Nanobody variants against a Bacteroidota ATPase

A glutamate projecting from a helical surface is the most distinctive residue of the site examined here, where it lies beside a patch of glycine and alanine. The target is an ATPase from Bacteroidota, possibly a single domain of it, and the binder is a nanobody (VHH). All structures and all effects on binding described here come from computation, not experiment.

Target sequence: MSTQNFSYSFSTSKSPEEVYEILINPKNWWIGLHNEIITGKSENVNDEFSFSAGNGAYNSVQKLEEIILNEKIIWEVIESNLTFLKETDEWTGTKISFGISKENDKTKITFTHDGLIPEFECYAGCTGAWSQYLENLDQKLNRQ

Starting nanobody: EVQLVESGGGLVQAGGSLRLSCVASGIDISNHVMAWYRQPPGNERDWVATISRKIILYADSVKGRFTVSRDNAKNTLYLQMNSLEPEDTATYYCWDENADIWGQGTLVTVSS

The two are predicted to dock like this:
């Protein structure tokens, strides 16, 4: 059984408060690659937002499951339709999260897609896309 | 015409090294997500490694032995394979995720 969930960490000089405010709203970071459409809310536990990309090729609905102010944000994927896969609902039941902590005068951000494992048909494509979103976010948070 | 062409495969003894190349033409890969896959004889295609602008990911089976890199001036993706094992025997393919284009593959055979 694979234990390799997708995860990536990076750091910024921005405060945990500043980072949290950016990350809690997916319109600030889950955009800019594939004509994304994000609708709904992500402010309070149980808020839901939908994500669509690639002209309807990628669709999902996320529910804000847990927050710890300035430290943790977890969304559960409650619906998914990746139209090009054999199992189109492959993301359903997985979780997308950010952890935020202070390390050595910097803020460390850890992104995890818990349940996204190499055995998934989309793994390389999905982690490739996550890598691009995270590189853009890293650049945005570290712009001088 | 947009294409990816892999090269550098061949027969090598266990413990040896090879470097694979994937040359892109008709498309600039410098900011693309690129990946290596391999297909062992009689098996499904398996993911090996992915490279984006600065994030690099490896399958557990190749971590510490394989290194992916990119030379933007030559529009070329590389896979350095060290400490090769017979289980690494496969046809190796490169993939451009942004363009959704595959190369034709290069065969690597690792003998014991």

Residues are numbered sequentially along each chain, not by an antibody scheme. In the starting model, the nanobody's CDR2 loop gathers around that glutamate, target Glu135, while CDR1, CDR3 and framework residues cover the stretch from target Tyr123 to Gln132. Each variant is compared with the parent sequence, meaning the best design up to that point. Mutations always refer to the nanobody.

(1) The variant p.Asn31Ile ranks lower than the parent sequence, which is retained. Asn31, in CDR1, only grazes target Gln132, and with isoleucine the model finds no reliable binding pose. So slight a contact does little to explain the result, although a hydrophobic side chain may be poorly suited to this polar edge of the interface.

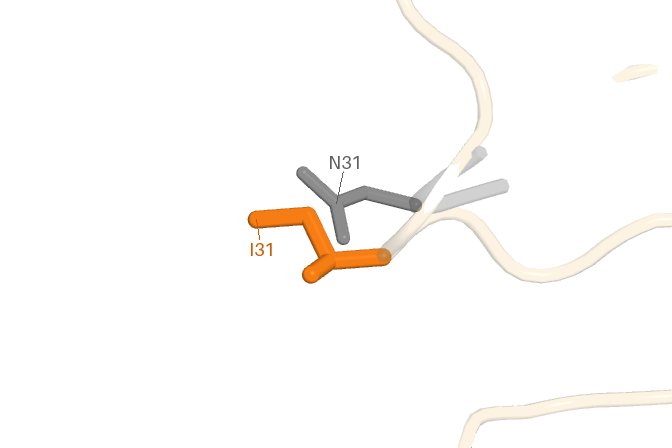
The p.Asn31Ile site, with the old side chain in gray and the new one in orange; target residues, blue in these close-ups, are too distant to appear here. Each close-up shows one of several predicted models, with close polar atoms joined by dashes; the discussion ignores those that don't recur across predictions.

(2) The mutation p.Lys54Ile is predicted to destabilize the complex strongly and is not kept. In CDR2, Lys54 rests against target Glu135, hydrogen-bonds to it through the backbone and forms a salt bridge with target Asp138. The variant cannot be placed on the target with confidence. Isoleucine has no charge to offer these acidic residues, and its branching near the backbone may also disturb the loop.

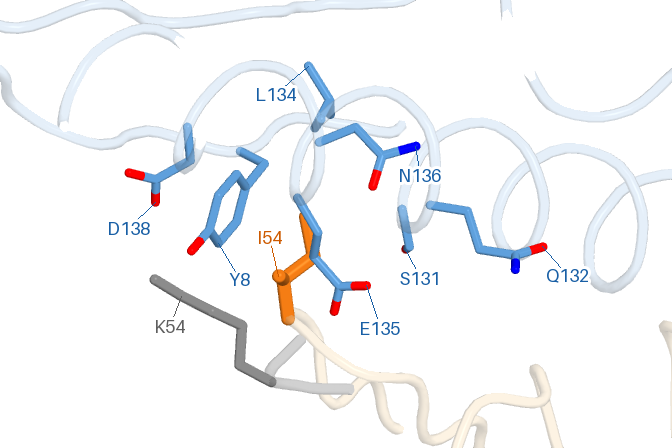
The p.Lys54Ile variant laid onto the parent's pose, near target Tyr8, Glu135 and Asp138.

(3) With p.Ile55Tyr, the design ranks far lower, and the parent sequence stands. Ile55 of CDR2 sits against target Tyr8, Ser131 and Glu135, with a backbone hydrogen bond to the last. Tyrosine yields no dependable pose. Its long, rigid ring is probably too large for this space between a target strand and the helix.

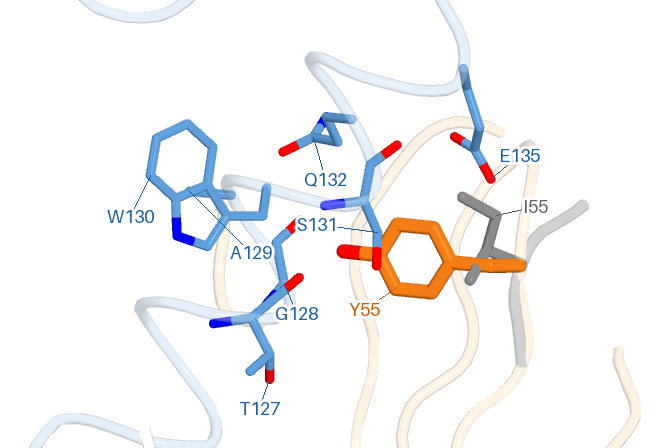
The p.Ile55Tyr variant superposed on the parent's pose, with target Thr127, Gly128, Ser131 and Glu135 among the residues drawn.

(4) The variant p.Val33Ala ranks higher and becomes the parent sequence. This CDR1 position lies against target Gly128 and Gln132 both before and after the mutation, so the contacts alone do not account for the gain. Because glycine has no side chain, the nanobody here faces the helix backbone directly, and a lone methyl group may let the surfaces settle together more easily than branched valine does.

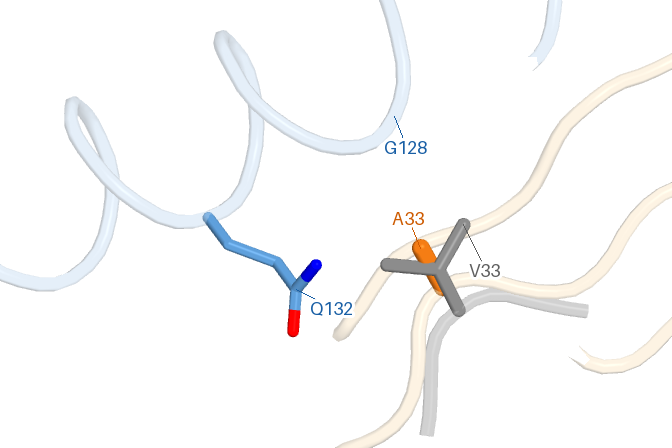
The p.Val33Ala site facing target Gly128 and Gln132.

(5) Introduced into the Ala33 parent, p.Lys54Ile ranks far lower and is set aside. Lys54 still has its backbone hydrogen bond to target Glu135 and its salt bridge with Asp138, whereas the isoleucine variant again lacks a credible pose. The same result in both backgrounds supports the inference that the positive charge matters here.

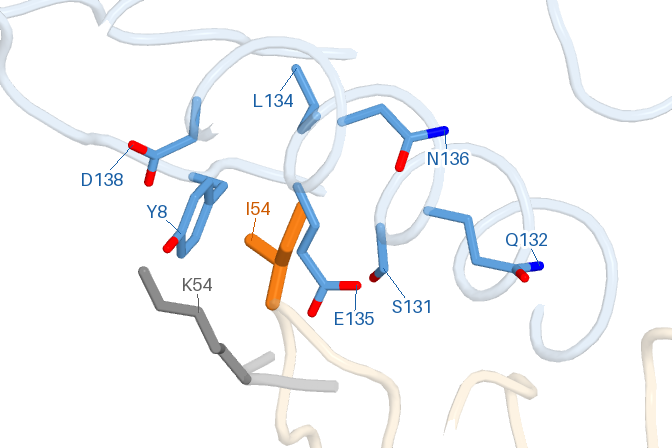
The p.Lys54Ile variant laid onto the pose of the Ala33 parent, beside target Tyr8, Glu135 and Asp138.

(6) For p.Trp95Phe, the prediction is a large destabilization of the complex, so tryptophan stays. Trp95, in CDR3, covers target Ala124 and Gly125. With phenylalanine, no binding mode is predicted with confidence. Such small target residues leave a shallow surface that a broad indole can cover, and a single ring may not reach far enough to do the same.

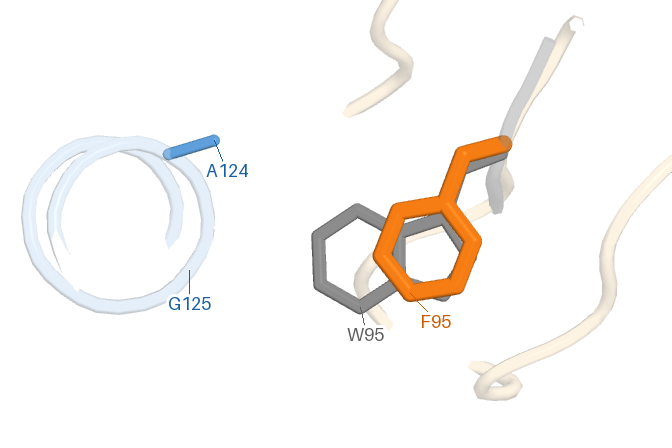
The p.Trp95Phe variant placed on the parent's pose, opposite target Ala124 and Gly125.

(7) The mutation p.Thr50Val is predicted to stabilize the complex and is carried forward alongside Ala33. Thr50, in CDR2, makes only glancing contact with target Ala124, Thr127 and Gly128, whereas Val50 packs against Ala124. Valine keeps the shape of threonine but replaces its hydroxyl with a methyl, which plausibly suits a nonpolar neighbor better.

The interface also shifts elsewhere. Nanobody Trp47 gains a hydrogen bond to the backbone of target Pro118, Lys54 comes to rest on target Tyr8, and Ile55 reaches target Phe6. In exchange, Ile55 loses its packing and backbone hydrogen bond with target Glu135, and nanobody Glu97 loses its hydrogen bond to the backbone of target Ala129. The gain may therefore reflect this wider adjustment as well as the local contact.

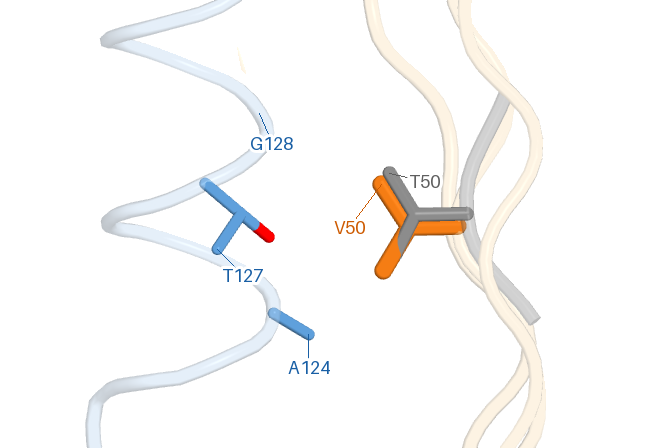
The p.Thr50Val site with target Ala124, Thr127 and Gly128.

(8) The variant p.Ala33Gln ranks far below the parent sequence and is dropped. Ala33 fits against target Gly128 and Gln132, and in this parent it also makes a backbone hydrogen bond to Gln132. Glutamine leaves the pose undetermined. Together with the advantage of alanine over valine, this suggests that there is very little room between position 33 and the helix.

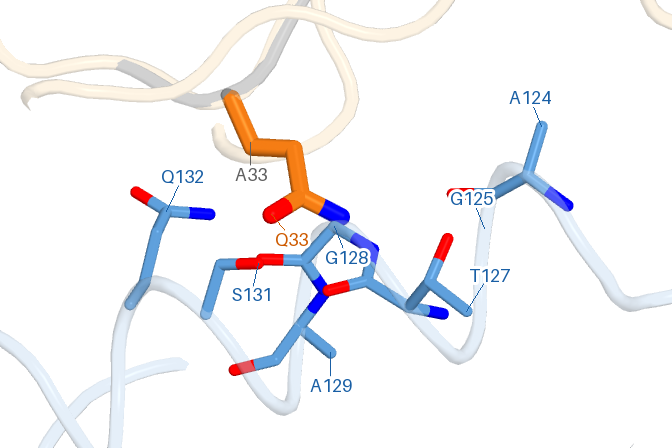
The p.Ala33Gln variant overlaid on the parent's pose, with target Gly128, Ser131, Gln132 and their neighbors.

(9) With p.Ile55Leu, the ranking is essentially unchanged, and the parent sequence keeps isoleucine. Ile55 now contacts target Phe6, Tyr8 and Ser131. Leu55 retains Phe6 and Ser131 but trades Tyr8 for Thr127. The position appears to accept either shape of medium-sized aliphatic side chain, in contrast to the bulkier tyrosine.

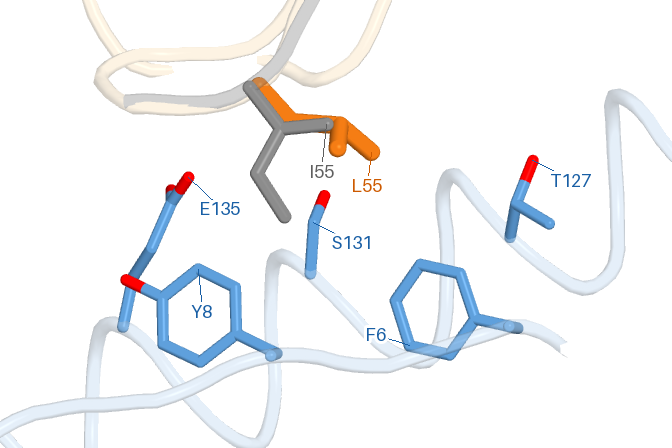
The p.Ile55Leu site among target Phe6, Tyr8, Thr127, Ser131 and Glu135.

(10) The mutation p.Arg53Glu is predicted to destabilize the complex markedly and is not adopted. Arg53 of CDR2 engages target Glu135 through packing, a salt bridge and a backbone hydrogen bond, and it also hydrogen-bonds to target Asn136. No trustworthy pose remains with glutamate. Reversing the charge would remove the salt bridge and set like charges side by side, which is the likely cause.

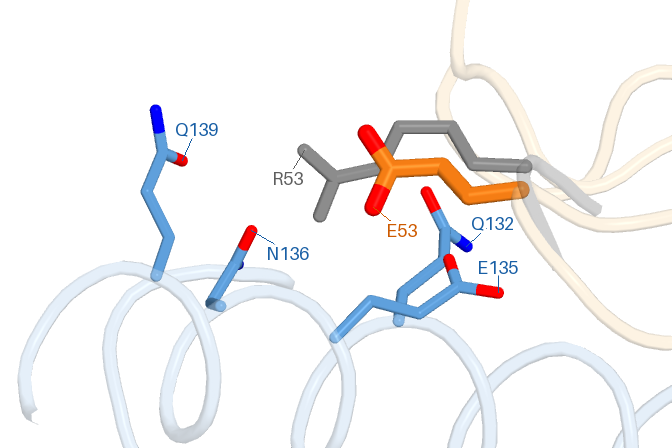
The p.Arg53Glu variant laid onto the parent's pose, near target Gln132, Glu135, Asn136 and Gln139.

(11) The variant p.Trp95Ser ranks much lower, leaving the parent sequence in place. Trp95 lies over target Gly125 in this parent, and the serine variant has no well-defined position on the target. A short polar side chain would leave the glycine uncovered, consistent with the need for a large surface inferred from phenylalanine.

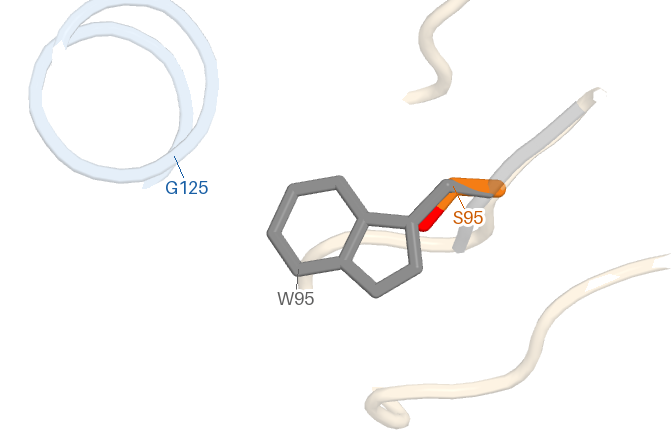
The p.Trp95Ser variant superposed on the parent's pose, opposite target Gly125.

(12) A large predicted destabilization follows p.Ala35Trp, and the mutation is discarded. Ala35, in CDR1, has no persistent contact with the target, and the tryptophan variant cannot be docked convincingly. No lost contact explains this. An indole here may crowd the nearby target helix or displace the nanobody's own side chains, so a position without contacts is not necessarily free space.

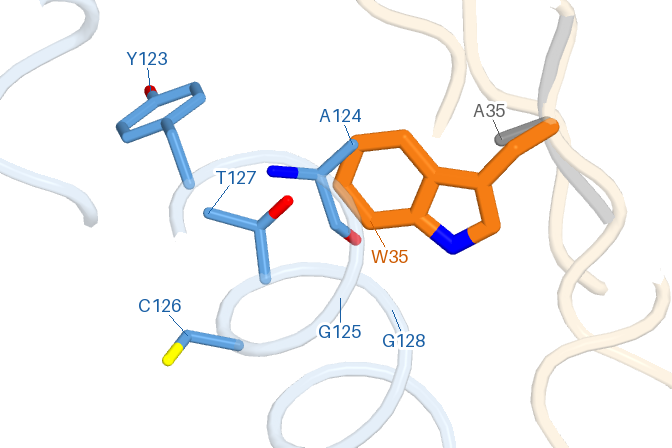
The p.Ala35Trp variant placed on the parent's pose, beside target residues Tyr123 through Gly128.

(13) The variant p.Asn31Lys ranks higher and becomes the parent sequence, joining Lys31 to Ala33 and Val50. Like asparagine, lysine only brushes target Gln132, so no new contact explains the improvement. A flexible, charged side chain may be more comfortable at this edge than isoleucine, and it could be attracted from a distance by the site's acidic residues.

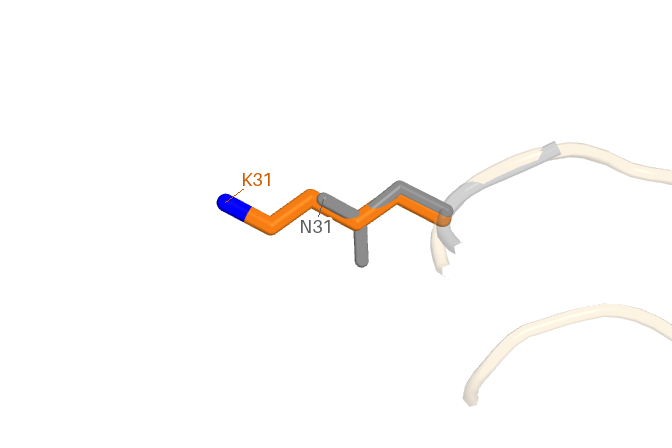
The p.Asn31Lys site, with no target residue near enough to be drawn.

(14) With p.Ser52Lys, the design ranks far lower, and serine is retained. Ser52 of CDR2 hydrogen-bonds to target Glu135. The variant adopts a different pose, in which Lys52 hydrogen-bonds to target Asn59 and lies against target Val61. Although its charge complements Glu135, lysine is probably too long for the space that serine occupies, and the contacts in the new pose evidently do not compensate.

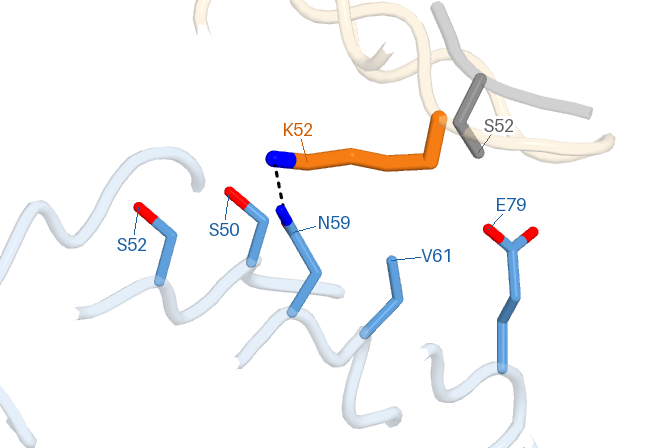
The p.Ser52Lys site with the parent laid onto the variant's pose, showing target Asn59, Val61 and Glu79 among others.

(15) The mutation p.Trp95Gln is predicted to destabilize the complex severely and is not retained. The contact of Trp95 with target Gly125 gives way to a model with no reliable pose. Glutamine is longer than serine but lacks a broad nonpolar face. Since phenylalanine also ranks far lower, the full size and shape of the indole seem to matter more than aromatic character alone.

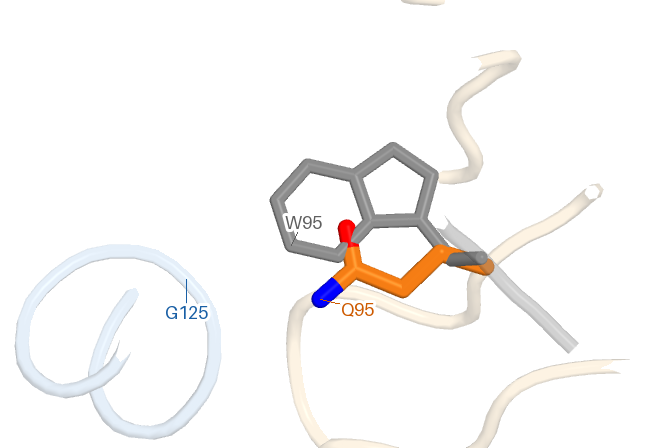
The p.Trp95Gln site opposite target Gly125.

The best design overall is p.Asn31Lys/p.Val33Ala/p.Thr50Val. It ranks far higher than the starting nanobody, and its interface is predicted with confidence.

Final nanobody: EVQLVESGGGLVQAGGSLRLSCVASGIDISKHAMAWYRQPPGNERDWVAVISRKIILYADSVKGRFTVSRDNAKNTLYLQMNSLEPEDTATYYCWDENADIWGQGTLVTVSS

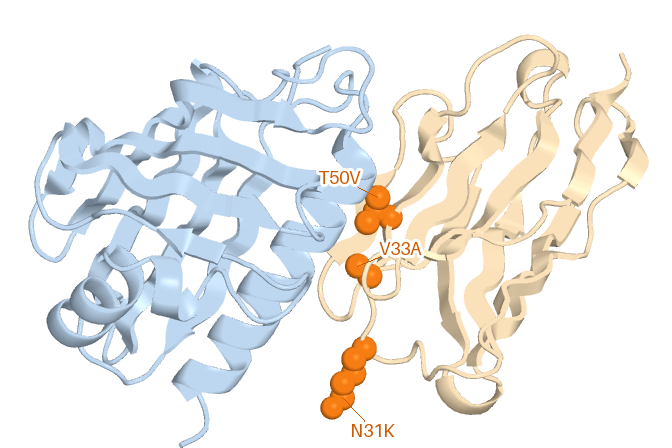
The whole final complex, with the target in pale blue, the nanobody in pale orange and the side chains that differ from the start as orange spheres.

In the final model, several untested nanobody positions complete the interface. Framework Tyr37 and Trp47 rest on target Ala124, and Glu44 forms a salt bridge with target Lys86. Leu57 meets target Phe6, Tyr123 and Thr127, while Glu97 and Asn98 hydrogen-bond to target His34 and Gln132, respectively. Nanobody Asp60 lies close to target Glu119, a pairing of like charges whose cost is unknown.

For this target, the predictions favor a binder that answers the acidic Glu135 and Asp138 with arginine at position 53, lysine at 54 and a small hydrogen-bonding serine at 52. Over the target's glycine and alanine patch, they favor closely matched sizes: alanine at 33 against Gly128, valine at 50 against Ala124 and tryptophan at 95 across Gly125. Position 55 suits isoleucine or leucine beside target Phe6, and lysine is the best of the residues tried at the peripheral position 31. The predictions disfavor extra bulk at 33, 35, 52 and 55, a smaller side chain at 95, isoleucine at 31, and loss or reversal of the positive charges facing the acidic residues.